The site on this Francisella toxin posed a mixed chemical problem: aliphatic side chains on its strands and helices lay among lysines, glutamates and exposed backbone groups. An antibody Fv had to cover the greasy parts without leaving the polar ones buried and unpaired.

Target sequence: MMIFRWNLEKNLKLINERGISFDAIQEAIESNGLIKVVKQARDEYKHQIIMLVVIDDYVWEVPSIVLQENPKIIYFVTAYKSRKATKLWRNEK

Starting Fv: VH: EVQLVQSGAEVKKPGESLKISCKGSGYTFTDYRIGWVRQMPGKGLEWMGDIYPDSSKTTYSEKFKVQVTISADKSISTAYLQWSSLKASDTAMYYCARTTFNLYYSVQDYLKYWGQGTLVTVSS VL: DIVMTQTPLSLSVTPGQPASISCRSSQSVSLLGLLDLLHWYLQKPGQSPQLLIYKANRRASGVPDRFSGSGSGTDFTLKISRVEAEDVGVYYCSQSYSFPRTFGQGTKVEIK

Predicted starting complex, target first:
Amino acid sequence: MMIFRWNLEKNLKLINERGISFDAIQEAIESNGLIKVVKQARDEYKHQIIMLVVIDDYVWEVPSIVLQENPKIIYFVTAYKSRKATKLWRNEK
Amino acid sequence: EVQLVQSGAEVKKPGESLKISCKGSGYTFTDYRIGWVRQMPGKGLEWMGDIYPDSSKTTYSEKFKVQVTISADKSISTAYLQWSSLKASDTAMYYCARTTFNLYYSVQDYLKYWGQGTLVTVSS
Amino acid sequence: DIVMTQTPLSLSVTPGQPASISCRSSQSVSLLGLLDLLHWYLQKPGQSPQLLIYKANRRASGVPDRFSGSGSGTDFTLKISRVEAEDVGVYYCSQSYSFPRTFGQGTKVEIK
């Protein structure tokens, strides 16, 4: 069982400013939209993972933290469109 | 059209050096990792290691770490597999293969495109 | 290293009949419980391996829909709904979850 969490205020900000919600990201992950997970390379973010999620033919990068293992709780930090990942993803399909 | 074209078959004697190549075309060479896979005669597939051409960072399977050198020349979109001293046990087919796209250093990708293979025969 | 075990190692099939190949990993290859990093390759006689299925159940571009993958965690299956002559070759499962990536020993599929 996996639980997704996020800050409510951050979610509202993403909706208003970027046209994306963490709810939509969760739904995409649960619907086979997760295409890649990588570790953050920068030292200041080394405890984060980055999930690459396809929504409406665009790739979103979703920095996240695994808060707990049993049950697994994943906390979404933020989300942003990735022009480079989107271009690469479209060239792959 | 994505293509990986490998150098031709080699017949060598034990102790000789060898460098085989894999030239990528039809894509941005530096955006993808290139790996090398060995197939000994009548045997299955073994992953040897890979390189991310943008940084030249390499990763080796422990089995192959001291036996081969993986390198790339991004100016000509080419990856290399090199031995300083071949052994008869190096007789095999060697494939290069490209992953899916790579935005961060990661070994979590499948091998989407494969070269045609380079047969290396080392006989005493 | 994660050991990938395939069964059967050899399979002889009448054309038009189904085929099923099992792949078992020595430990889970599921990232976050969400992403099964298990892939299937076909090596036709005299050819390079080619990607058939990635991430357990996703068909690579150009792969006919008679090929399907299923399973999760440690147990995976490749199915061919109706085997055709061009499906002859050796099928390999492979994991990319843990370094080093590893392959199963292969399943040779033949037409009888």

Nothing was tested at the bench; all structures and binding effects were computed. Numbering runs sequentially along each chain, not by an antibody scheme. Binder residues are marked VH or VL, and unmarked residues belong to the toxin.

## Variant 1

VH Gln108Ala shortened a CDR-H3 residue that only grazed Val37. Predicted affinity held steady, so the starting design stayed. The alanine made no lasting contact, suggesting that the glutamine had contributed little.

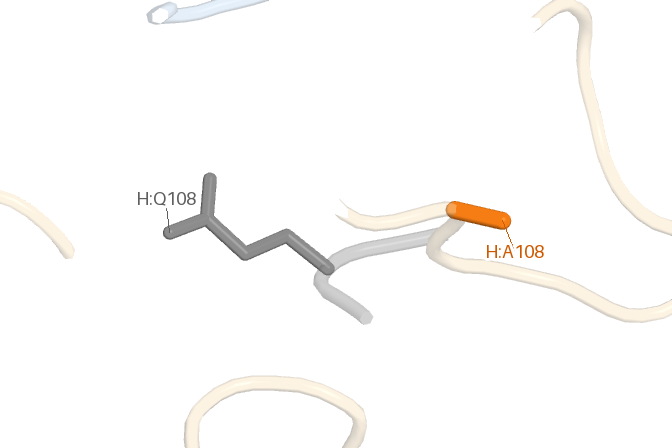
VH Gln108Ala, with the old binder overlaid on the new pose, the old side chain gray and the new orange; toxin residues, blue elsewhere, are too distant to appear. These views use one predicted model apiece and draw its polar contacts as dashes; some don't hold up in repeat predictions, and the text doesn't count them.

## Variant 2

VL Lys55Leu + Arg58Met replaced CDR-H3-adjacent CDR-L2 residues that hydrogen-bonded to the backbone of Ile35 and Leu34, respectively. The pair was expected to leave binding as it was, and was not kept. Leucine rested against Ile35, methionine brushed Asn32, and the VH Asp109 salt bridge to Lys36 disappeared. New packing may have offset the polar losses.

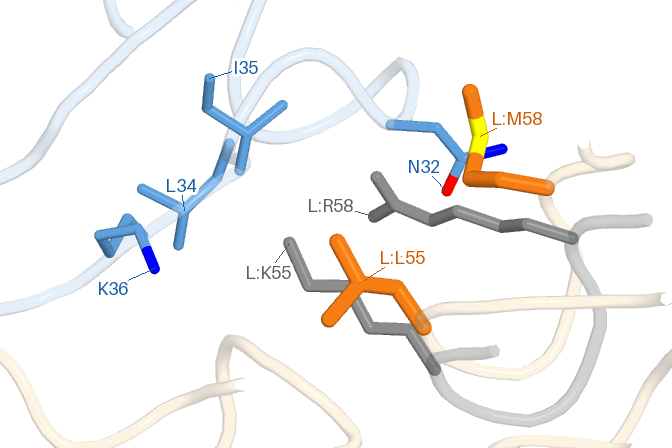
VL Lys55Leu + Arg58Met beside Asn32, Leu34, Ile35 and Lys36.

## Variant 3

VH Gln108Ile put a branched hydrophobe where glutamine had grazed Val37. Modelled binding was comparable to the starting design, which stayed. Like alanine, isoleucine found no steady partner, so this position seemed peripheral.

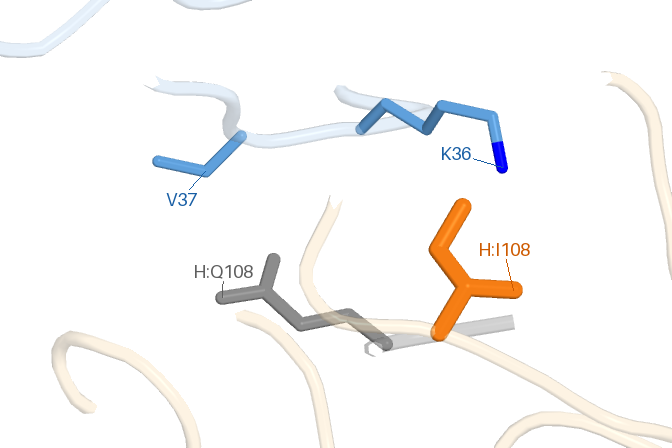
VH Gln108Ile near Lys36 and Val37.

## Variant 4

VH Asp31Ile + VL Arg58Phe changed an aspartate lying against Leu88 and the arginine bonded to Leu34's backbone. The model estimated no real change in binding, and neither was retained. Isoleucine scarcely reached Leu88, while phenylalanine lay against Asn32, perhaps compensating for the lost bond.

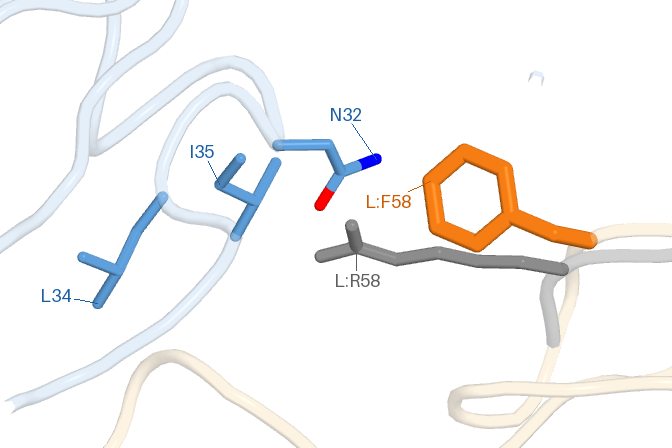
VL Arg58Phe with Asn32, Leu34 and Ile35.

## Variant 5

VL Leu32Tyr enlarged a CDR-L1 residue touching Val37 and Ile49. The prediction was improved binding, making this the best design so far. Tyrosine kept both contacts and hydrogen-bonded through its backbone to Lys72, while VL Leu34 and VL Leu35 gained contact with Val37. That bond did not persist in later models, so better loop packing seemed the likelier explanation.

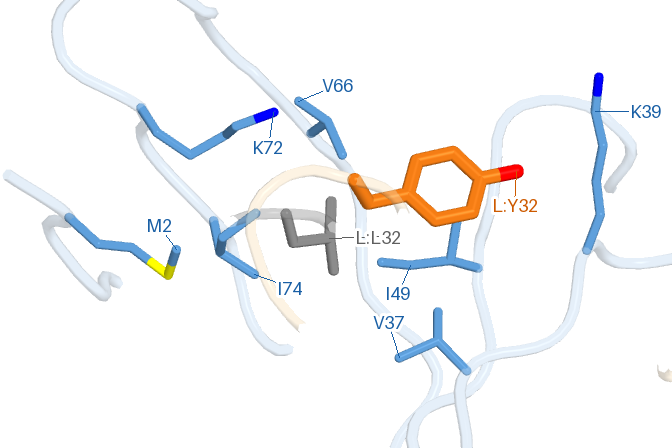
VL Leu32Tyr among Val37, Ile49, Val66 and Lys72.

## Variant 6

VL Arg58Ile removed an arginine that now touched Asn32 and bonded to the backbones of Asn32 and Leu34. Predicted affinity fell, and arginine stayed. Isoleucine made no stable contact. Losing the bonds with nothing in return probably hurt, although the earlier paired replacements had been tolerated.

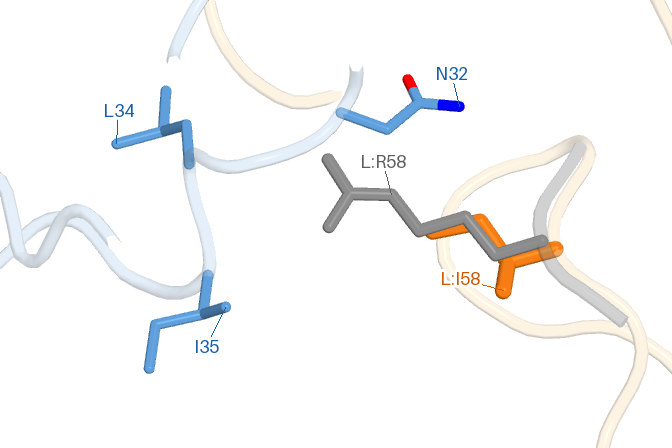
VL Arg58Ile near Asn32, Leu34 and Ile35.

## Variant 7

VH Asp31Trp + Tyr113Arg replaced the CDR-H1 aspartate on Leu88 and a CDR-H3 tyrosine that skimmed Glu92. The pair was expected to improve binding, and both were carried forward. Tryptophan spread over helix residues Lys87, Leu88 and Asn91. The new arginine bonded to the backbone of the terminal Lys93, as did VH Arg98. Broader helix coverage and a better hold on the tail could both have helped; neither substitution was tried alone.

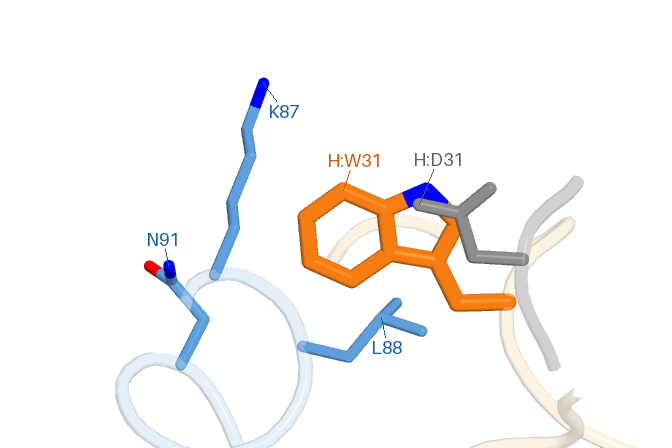
VH Asp31Trp with Lys87, Leu88 and Asn91.

## Variant 8

VH Asn102Phe altered a residue in marginal contact with Leu88. Computed binding roughly matched the best design so far, and asparagine stayed. The ring also only brushed Leu88, so its bulk apparently found little to cover.

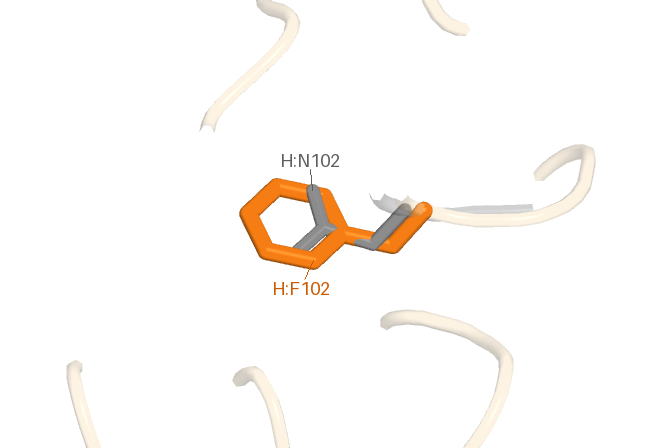
VH Asn102Phe, with no toxin residue near enough to draw.

## Variant 9

VH Thr99His + VL Leu31Asn changed a threonine grazing Glu92 and a leucine resting on Val37. The model estimated diminished binding, and the pair was dropped. Histidine found no steady partner, asparagine bonded to Val37's backbone, and VH Thr100 and VH Arg98 lost their bonds to Lys36 and Lys93, respectively. Either lost hydrophobic packing or a disturbed CDR-H3 could have been responsible.

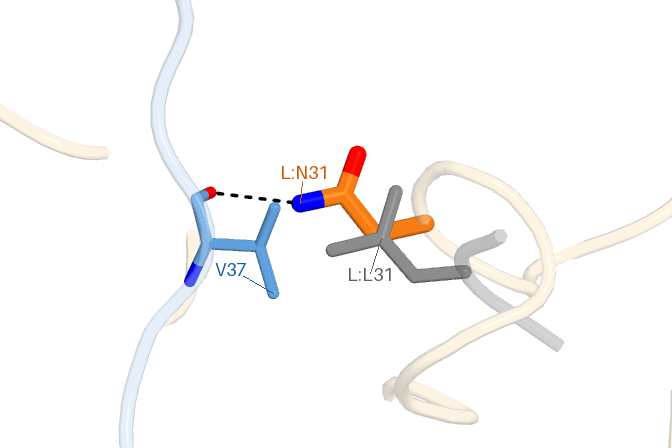
VL Leu31Asn beside Val37.

## Variant 10

VH Tyr104Trp enlarged a ring lying on Val38. For predicted binding it was a wash, and tyrosine stayed. Tryptophan additionally reached Ile50, Leu52 and Glu61; the contacts did not explain why this brought no gain.

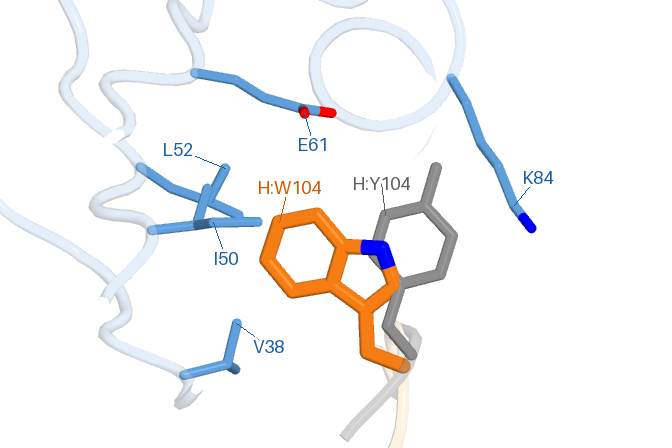
VH Tyr104Trp among Val38, Ile50, Leu52 and Glu61.

## Variant 11

VH Phe101Thr replaced a ring nestled among Ile35, Lys36, Leu88 and Trp89, on a residue whose backbone bonded to Lys36 and Glu92. Predicted affinity fell sharply, so phenylalanine stayed. Threonine touched only Leu88 and Glu92, without those backbone bonds. It was probably too small to bridge strand and helix.

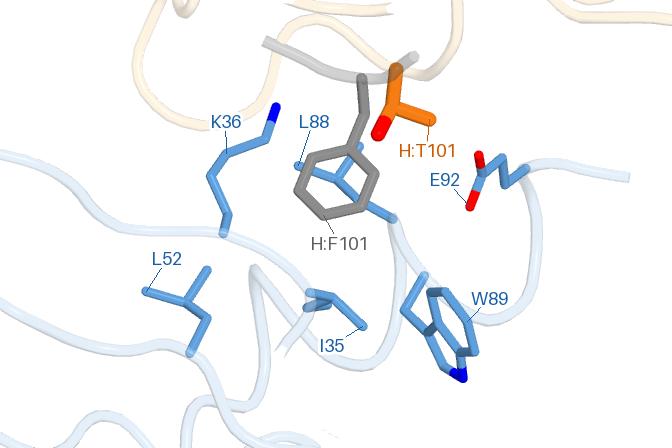
VH Phe101Thr with Ile35, Lys36, Leu88, Trp89 and Glu92.

## Variant 12

VH Arg98His + VL Tyr32Arg removed an arginine that paired with Glu92 and bonded to Lys93's backbone, along with the tyrosine covering Val37, Ile49 and Val66. This was expected to weaken binding greatly and was discarded. The model could not place the variant reliably, leaving its contacts unknown. A lost salt bridge and a charge facing a hydrophobic patch were both plausible causes.

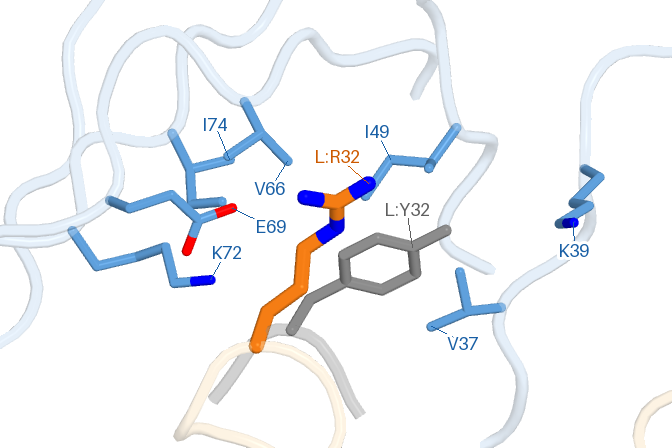
VL Tyr32Arg, overlaid on the earlier design's pose, near Val37, Ile49 and Val66.

## Variant 13

VH Phe101Ile + Lys112Trp changed the ring between strand and helix and a lysine touching Lys93. Modelled binding was greatly reduced, and neither was kept. Isoleucine retained Leu88, Trp89 and the backbone bond to Lys36, but missed Ile35. Tryptophan lay against Glu92, while VH Arg98 lost its salt bridge there. Poorer filling, disruption at the tail, or both may have been to blame.

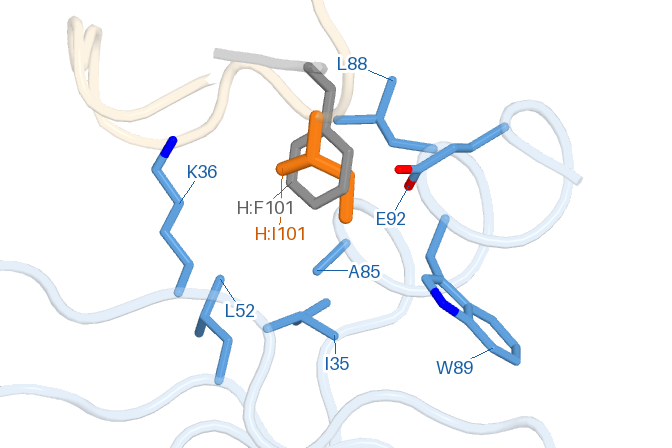
VH Phe101Ile amid Ile35, Lys36, Leu88 and Trp89.

## Variant 14

VH Thr100Ser + Leu103Val trimmed a threonine that bonded to Lys36 and touched Glu92, and a leucine covering Lys84, Ala85 and Leu88. The model estimated weaker binding, so both were dropped. Serine only skimmed Glu92, valine missed Lys84, and the VH Arg98 salt bridge disappeared. Together, the smaller side chains may have loosened CDR-H3.

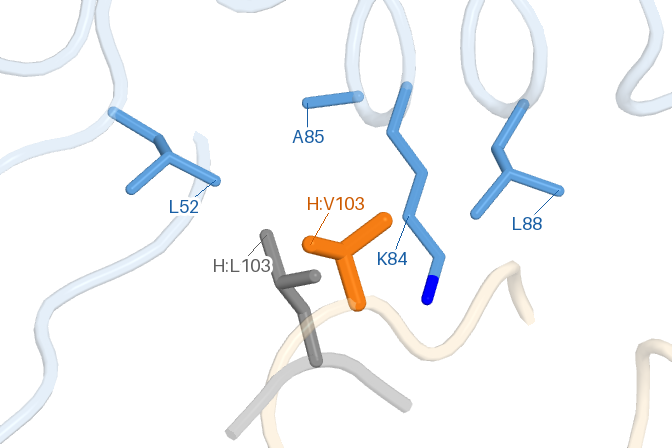
VH Leu103Val with Leu52, Lys84, Ala85 and Leu88.

## Variant 15

VL Arg58Tyr replaced the arginine bonded to the Asn32 and Leu34 backbones. Impaired binding was predicted, and arginine stayed. Tyrosine touched and hydrogen-bonded to Asn32 but made neither backbone bond. That was apparently a poor trade in this design, though phenylalanine had been tolerated in an earlier pair.

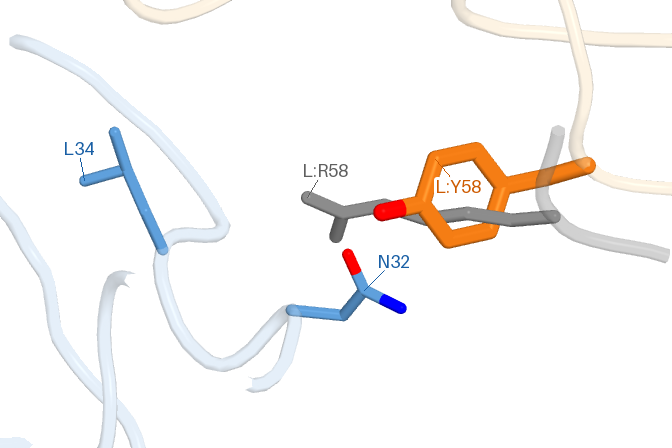
VL Arg58Tyr beside Asn32 and Leu34.

## Variant 16

VH Arg98Leu + VL Arg58Leu removed two arginines, the first holding Glu92 and Lys93, the second Asn32 and Leu34. Predicted affinity dropped steeply, and the pair was discarded. The VH leucine had no lasting contact, and the VL leucine merely leaned on Asn32. Losing polar anchors in both places probably explained the fall.

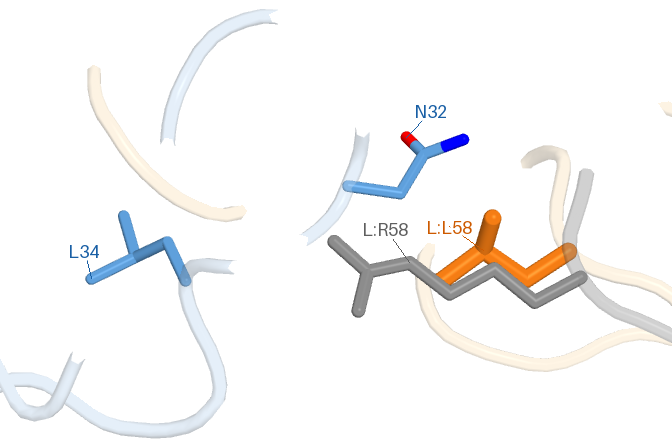
VL Arg58Leu near Asn32 and Leu34.

## Variant 17

VH Arg98Asp + VL Arg58Gln put polar residues in place of the same arginines, at the toxin's tail and Asn32 loop. The pair was expected to weaken binding severely and was not kept. Aspartate made no steady contact and may have been repelled by Glu92; glutamine touched Asn32 without bonding. Polarity alone seemed insufficient.

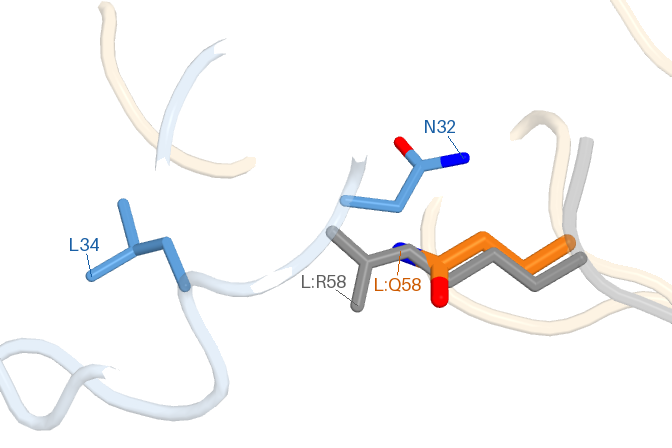
VL Arg58Gln with Asn32 and Leu34.

## Variant 18

VH Phe101Gly deleted the side chain contacting Ile35, Lys36, Leu88 and Trp89. Computed binding was far below the best design so far, which stayed. Glycine kept only a backbone bond to Glu92, and VH Arg98 let go of the tail. As with threonine and isoleucine, the likely problem was unfilled space between strand and helix.

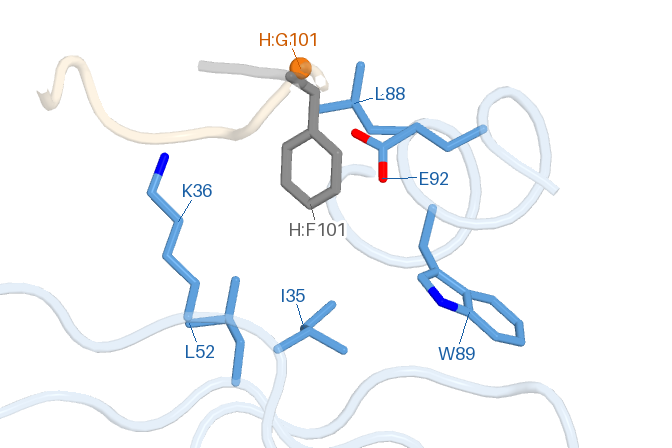
VH Phe101Gly amid Ile35, Lys36, Leu88, Trp89 and Glu92.

## The final design and what the predictions favored

The overall best was variant 7, carrying VL Leu32Tyr and VH Asp31Trp + Tyr113Arg. It was predicted to bind far better than the start, with moderate confidence in the modelled interface.

Final Fv: VH: EVQLVQSGAEVKKPGESLKISCKGSGYTFTWYRIGWVRQMPGKGLEWMGDIYPDSSKTTYSEKFKVQVTISADKSISTAYLQWSSLKASDTAMYYCARTTFNLYYSVQDYLKRWGQGTLVTVSS VL: DIVMTQTPLSLSVTPGQPASISCRSSQSVSLYGLLDLLHWYLQKPGQSPQLLIYKANRRASGVPDRFSGSGSGTDFTLKISRVEAEDVGVYYCSQSYSFPRTFGQGTKVEIK

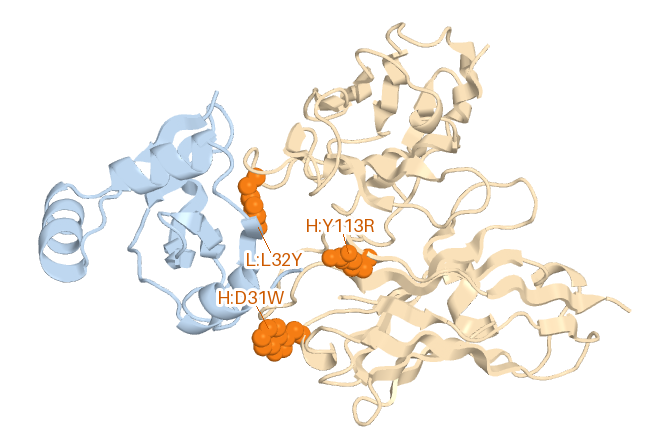
The whole final complex, with the toxin pale blue, the binder pale orange and the substituted side chains as orange spheres.

The predictions favored a hydrophobic center with polar anchors around it. The clearest preference was phenylalanine at VH 101, spanning the Ile35 strand and the helix bearing Leu88 and Trp89. Tyrosine beat leucine at VL 32, over Val37 and Ile49. Tryptophan at VH 31 and arginine at VH 113 were favored as a pair, covering the helix and holding the tail. Arginine also suited VL 58, where it donated hydrogen bonds to the toxin's backbone, and apparently VH 98, opposite Glu92, though that position was only changed in pairs.

The predictions argued against shrinking VH Phe101, removing those anchoring arginines, trimming VH Thr100 and VH Leu103 together, or combining VH Thr99His with VL Leu31Asn. Added hydrophobicity at VH 102, 104 or 108 brought no predicted gain, even where it made more contacts.